Q: The target is the antitoxin HicB from Actinomycetes: MTRHYKAEITREGRWWMIHIPELDALTQARRIDEINEMARSLIAISTGTPLAEVEVEVAGIVLPGVGDILAQAAHVEEIRHQAEEASRRAKNASEDCARALTKAGIPVRDIATLMHISPQRVSQLTASTP

The starting design is a 64-residue minibinder: MKKRKKIRVAGPLQGSEEEMKKFLLRHAARKLKVSEDELEAIYEGILEDENGNYWLEVIFEIKE

Predicted complex (target, then binder):
């Protein structure tokens, strides 16, 4: 049966310090990608639980003067995802517009002027077919 | 009457046990917000994890 623990992370010098509040236990890691393994090992040796039955959730990484860097990284990733979706939607809308104007007989140069893009870009958009 | 604060700290033994104990003491003191002189080791042990790595485990308690 898997046992779940939360870990709280702080930075001390060149070390990531790992605190397991439920056990009031502390350990450390050199690299942030080592935190999960080190935390699970600490719990296993402290409780006698097999390593395979231990799961850890990093609840937060809080640095003085910076704040919760997990929340900040998640926010950056969300914004990046939104930008990617907006770019994809704009590309799809541009393809639809360029194809509709081409079907209506509008010359490439006039399509480019209407859409505020280069004639080369119009050609790329209309070359994208199902 | 009141329960003295304590904390379990552990770290892998990859070198000197003495150096690892000093490391654990320093961070225990910082975590409990006391000086190192206020902590007493009430337990020390060497444990082997499932991967064959050795750990120094210490339980520090705040002196009365």
């Amino acid at each position: 049966m898997t046992r779940h623990y939360k870990a709280e992370i702080t930075r001390e010098g060149r070390w990531w310090m790992i605190h397991i509040p439920e056990l009031d236990a502390l350990t450390q890691a050199r690299r942030i990608d080592e935190i999960n393994e080190m935390a699970r090992s600490l719990i296993a040796i402290s409780t006698g639980t097999p390593l395979a039955e231990v799961e850890v959730e990093v609840a937060g990484i809080v640095l003085p003067g910076v704040g919760d860097i997990l929340a900040q990284a998640a926010h950056v990733e969300e914004i990046r995802h939104q930008a990617e979706e907006a770019s994809r939607r704009a590309k799809n809308a541009s393809e639809d517009c360029a194809r509709a104007l081409t079907k209506a007989g509008i010359p490439v140069r006039d399509i480019a002027t209407l859409m505020h893009i280069s004639p080369q870009r119009v050609s790329q958009l209309t070359a994208s077919t199902p | 009457m009141k329960k003295r604060k304590k904390i379990r700290v552990a770290g892998p033994l990859q070198g000197s046990e003495e150096e690892m104990k000093k490391f654990l003491l320093r961070h225990a003191a910082r975590k409990l917000k006391v000086s190192e002189d206020e902590l007493e080791a009430i337990y020390e042990g060497i444990l082997e994890d499932e991967n064959g790595n050795y750990w120094l485990e210490v339980i520090f308690e705040i002196k009365e």

Where do they meet?

A: The binder's first strand pairs with the target's backbone at D24 and L26. Its helix faces target E12, W15, M17, H19 and Q28, while its other strands cover a helical patch around target M38, S41 and I45. All structures and binding changes here are computed predictions, not measurements.

Q: What does I7L do?

A: Binder I7, in the first strand, rests against target L26. The variant outperforms the start in silico and becomes the incumbent, the design that further edits build on. Leucine also meets L26, so its shape may simply fit better.

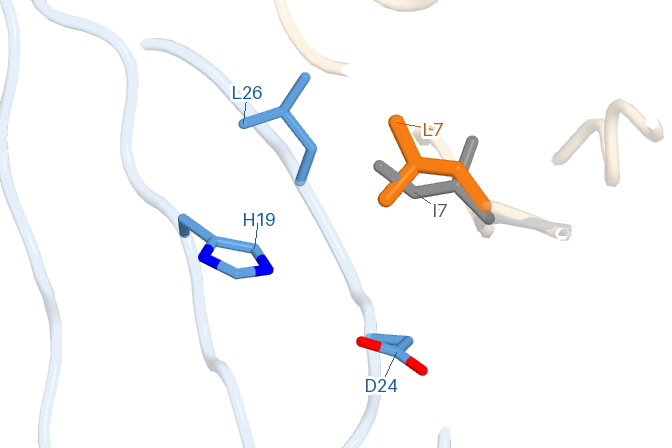
I7L near target H19, D24 and L26, with the old side chain gray, the new one orange and target residues blue. The close-ups each come from a single predicted structure, whose polar contacts are dashed; only those that persist from model to model count as bonds in the text.

Q: And W55F?

A: Binder W55, in the third strand, covers target M38, S41 and I45. This scores far below the incumbent. No reliable bound arrangement emerges, which suggests that the largely hydrophobic patch needs the bigger ring.

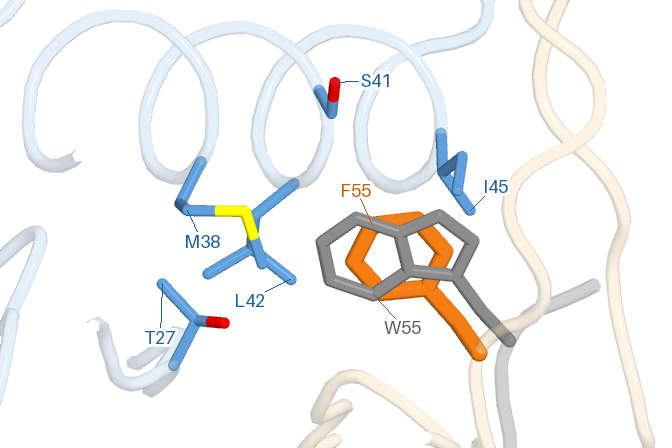
W55F with target T27, M38, S41, L42 and I45.

Q: What about K31I?

A: K31, on the binder's helix, lies against target H19 and hydrogen-bonds to it. The edit underperforms heavily in silico. Isoleucine touches target L26 instead, and is probably too short to reach H19.

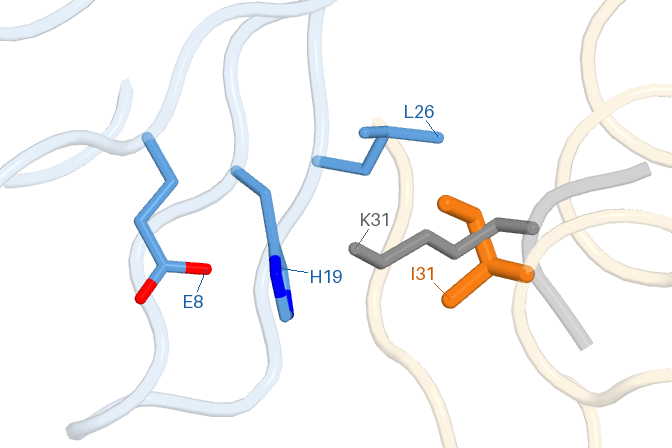
K31I with target E8, H19 and L26.

Q: How does R8H/H27I fare?

A: Binder R8 pairs with the target strand and touches A25 and S46; H27, on the binder's helix, hydrogen-bonds to target E12 and touches M17. The pair scores below the incumbent. H8 keeps arginine's contacts, while I27 meets target M17 and L26 but loses E12, and binder L47 leaves target I45. Neither edit can be blamed alone.

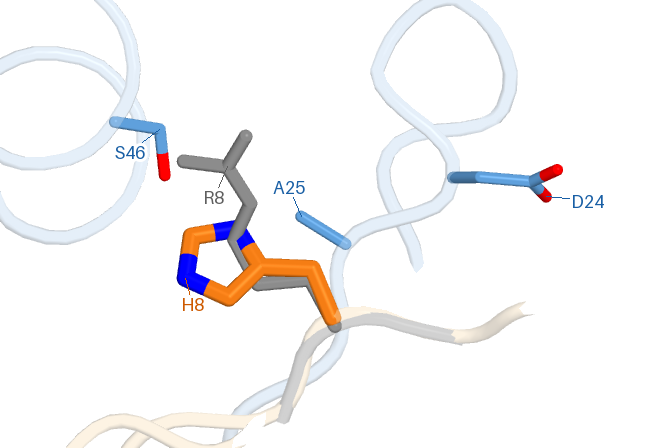
R8H with target D24, A25 and S46.

Q: And K6I/K31R?

A: Binder K6, in the first strand, grazes target D24, and K31 engages target H19. The variant scores far below the incumbent. Both replacements preserve those contacts, and binder L7 adds one with D24, so the contacts don't explain the drop.

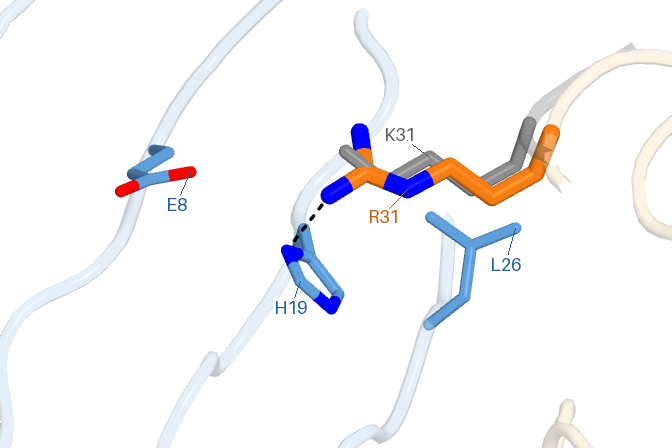
K31R with target E8, H19 and L26.

Q: What happens with G11L/F23K?

A: Binder G11, in the first strand, only skims target T27 and Q28, while F23 in the helix leans on target W15 and Q28. This variant outperforms the incumbent in silico and replaces it. L11 now sits against T27 and Q28, and K23 just brushes W15 and Q28. Binder H27 gains a hydrogen bond to Q28 but loses its packing against target E12. Filling the space beside glycine may help, though the edits aren't tested separately.

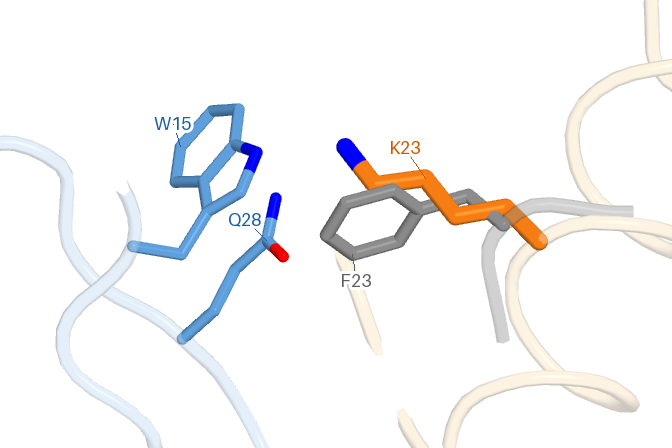
F23K with target W15 and Q28.

Q: What about R4Y/H27A/K31M/L47K?

A: Binder R4, in a loop, forms a salt bridge with target D24. H27 contacts target E12, M17 and Q28, K31 meets target H19 and L26, and second-strand L47 touches target I45. The variant scores level with the incumbent, which stays. Y4 disengages, A27 makes only glancing contact, and binder L11 and R30 lose some packing. M31 still lies against H19 and L26, and K47 adds a hydrogen bond to I45's backbone. Gains may offset losses; in this combination, the hydrogen bond to H19 appears dispensable.

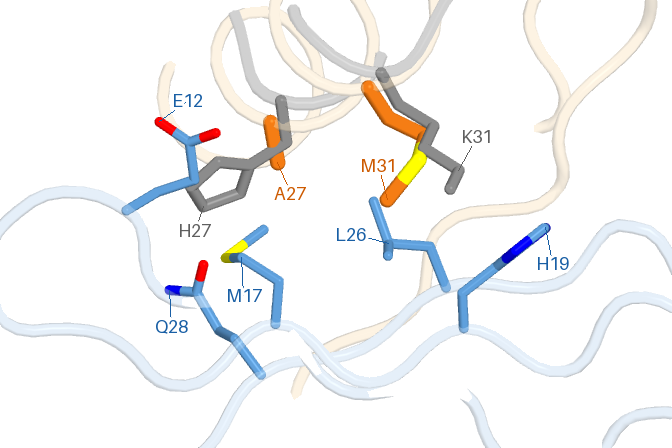
H27A/K31M with target E12, M17, H19, L26 and Q28.

Q: And K31I/L47W?

A: Binder K31 spans target H19 and L26, and L47 meets target I45. The pair underperforms by a wide margin in silico. W47 retains I45, but I31 again loses H19, a likely cause given how K31I fares alone.

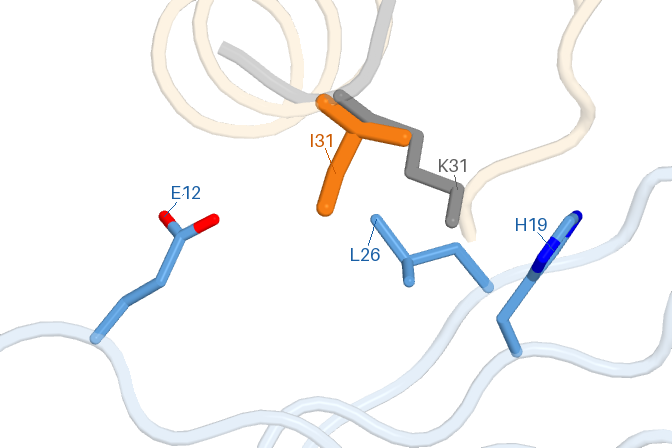
K31I with target E12, H19 and L26.

Q: What does R4G/K23V do?

A: Binder R4 pairs with target D24, and K23 lightly touches target W15 and Q28. The prediction is essentially unchanged, so neither edit is kept. Neither new residue holds a lasting contact, and the binder's helix loosens its hold on target E12. Binder K5 takes over the salt bridge to D24, perhaps compensating.

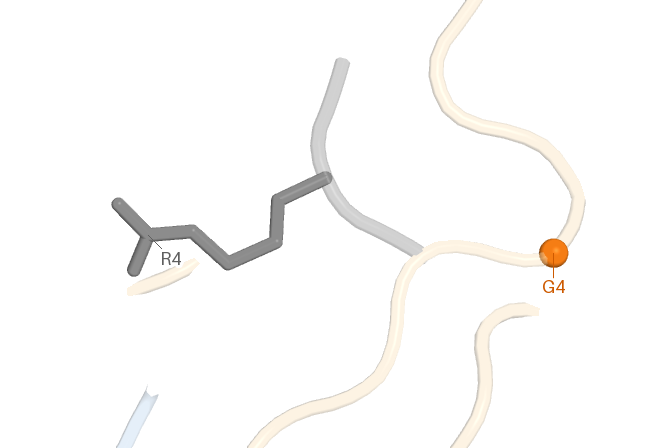
R4G, with the old binder laid onto the new pose and no target residue close enough to draw.

Q: How about R30K/K31L?

A: On the binder's helix, R30 forms a salt bridge with target E12, and K31 hydrogen-bonds to target H19. This scores below the incumbent. Both replacements still rest against their partners, but the two polar links disappear, which plausibly accounts for the joint cost.

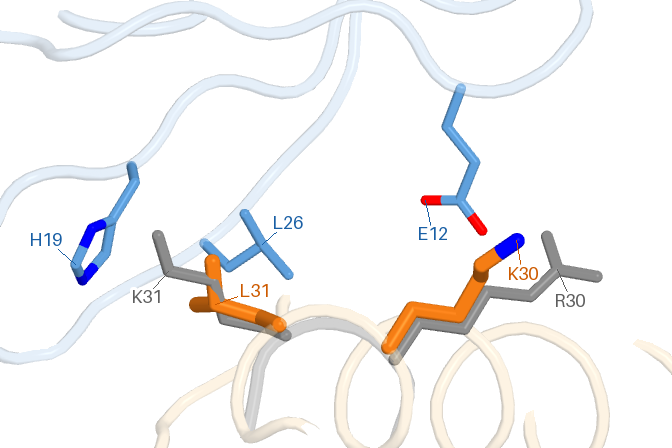
R30K/K31L with target E12, H19 and L26.

Q: And K21R?

A: K21, in the binder's helix, has no consistent target partner. The result is a tie in silico, and the incumbent stays. Arginine finds no partner either, probably why it matters little. Elsewhere, binder W55 gains contact with target L42, and H27 loses its hydrogen bond to target E12.

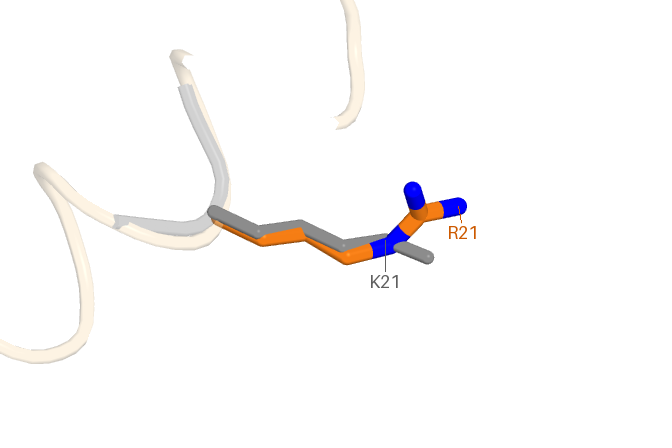
K21R, with no target residue near enough to show.

Q: What comes of L11V/K23R?

A: Binder L11 covers target T27 and Q28, while K23 brushes target W15 and Q28. The variant scores on a par with the incumbent and isn't adopted. V11 gives up T27, whereas R23 settles against W15 and hydrogen-bonds to Q28, so the effects may cancel.

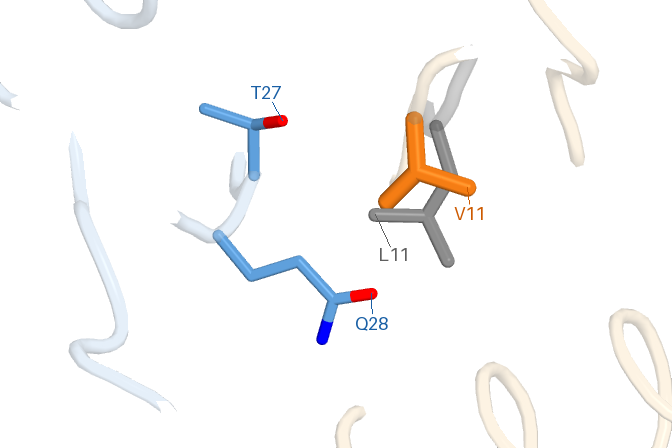
L11V with target T27 and Q28.

Q: And P12I/N51K/E57V/V58I?

A: Binder P12, in the first strand, touches target M38, and loop residue N51 grazes target L51. In the third strand, E57 skims target S46 and V58 has no stable partner. Together the edits score above the incumbent, and all are carried forward. I12 keeps M38, K51 forms a salt bridge with target E37, V57 brushes target I45, and I58 stays off the interface. Binder L47 loses I45. The new charge pair is a plausible contributor, but no variant isolates it.

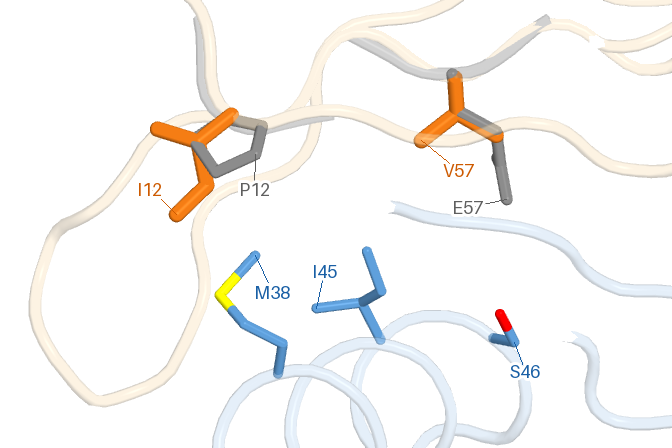
P12I/E57V with target M38, I45 and S46.

Q: What about R8K/L11F?

A: Binder R8 pairs with target D24 and L26 and touches A25 and S46; L11 lies on target T27 and Q28. The prediction hardly moves, leaving the incumbent in place. K8 keeps the pairing and hydrogen-bonds to S46, F11 also reaches target M17, and binder H27 loses its bond to Q28. Strand pairing uses the backbone, which may explain the tolerance for lysine.

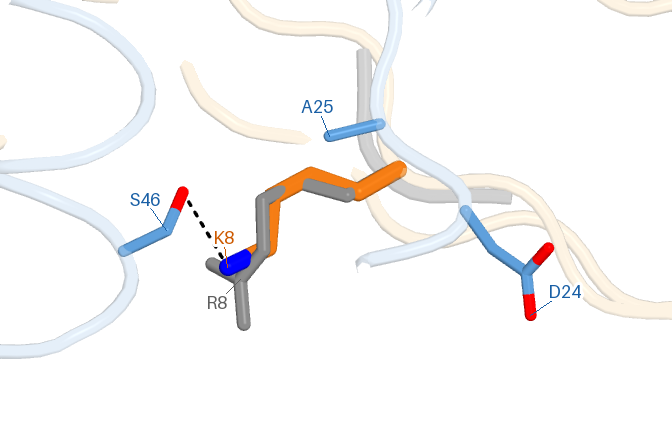
R8K with target D24, A25 and S46.

Q: How does H27R/I62V do?

A: Binder H27 hydrogen-bonds to target E12 and Q28 and touches M17, while third-strand I62 makes no lasting contact. The pair matches the incumbent in silico and is set aside. R27 retains M17 and Q28, which may suffice, although its link to E12 and binder K23's bond to Q28 are gone. V62 remains unengaged.

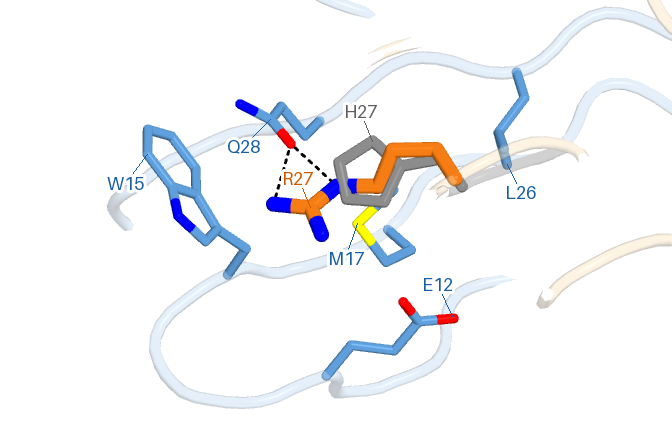
H27R with target E12, W15, M17, L26 and Q28.

Q: And K33N?

A: K33 sits in a binder loop without a regular target partner. The variant scores about even, so the incumbent stands. Asparagine has no partner either, consistent with a position outside the interface.

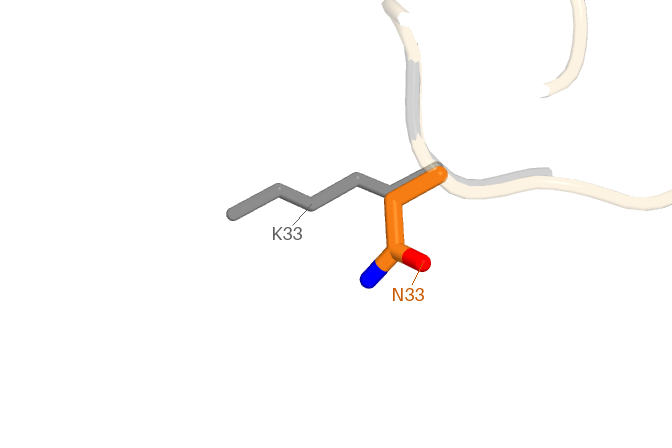
K33N, with no target residue within drawing distance.

Q: Which design is best overall?

A: The one carrying I7L/G11L/P12I/F23K/N51K/E57V/V58I, which scores far above the start and has a confidently predicted interface: MKKRKKLRVALILQGSEEEMKKKLLRHAARKLKVSEDELEAIYEGILEDEKGNYWLVIIFEIKE

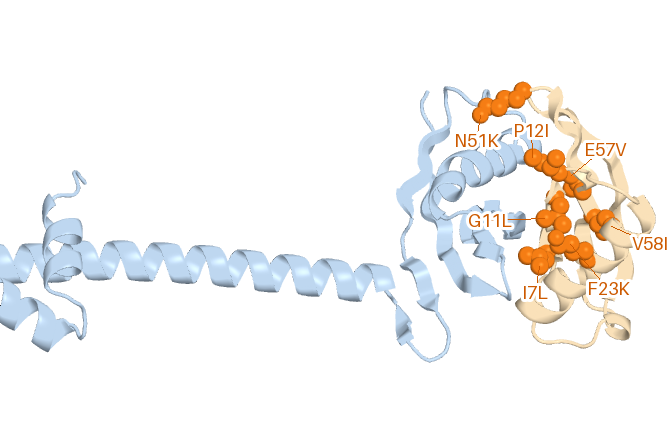
The final complex, with the target pale blue, the binder pale orange and side chains that differ from the start as orange spheres.

Q: What does this target want from a binder?

A: The predictions favor a strand whose backbone, at binder positions 8 and 10, bonds to target D24, L26 and T27. Hydrophobic side chains flank it: L7 and V9 on target L26, position 11 on T27 and Q28, and position 12 on M38. They also favor tryptophan at 55 over target M38, S41 and I45.

On the binder's helix, the best design has K31 reaching target H19, R30 pairing with E12, and K23 and H27 hydrogen-bonding to Q28, though 23 and 27 accept other residues in several combinations. In the loop, binder E50 holds target P50 and L51, and K51 offers a positive charge to target E37.

The predictions argue against shrinking W55 to phenylalanine or putting isoleucine at 31. Leucine and arginine at 31 also appear in underperforming pairs, while methionine is tolerated in one combination, so lysine is the best-supported choice there.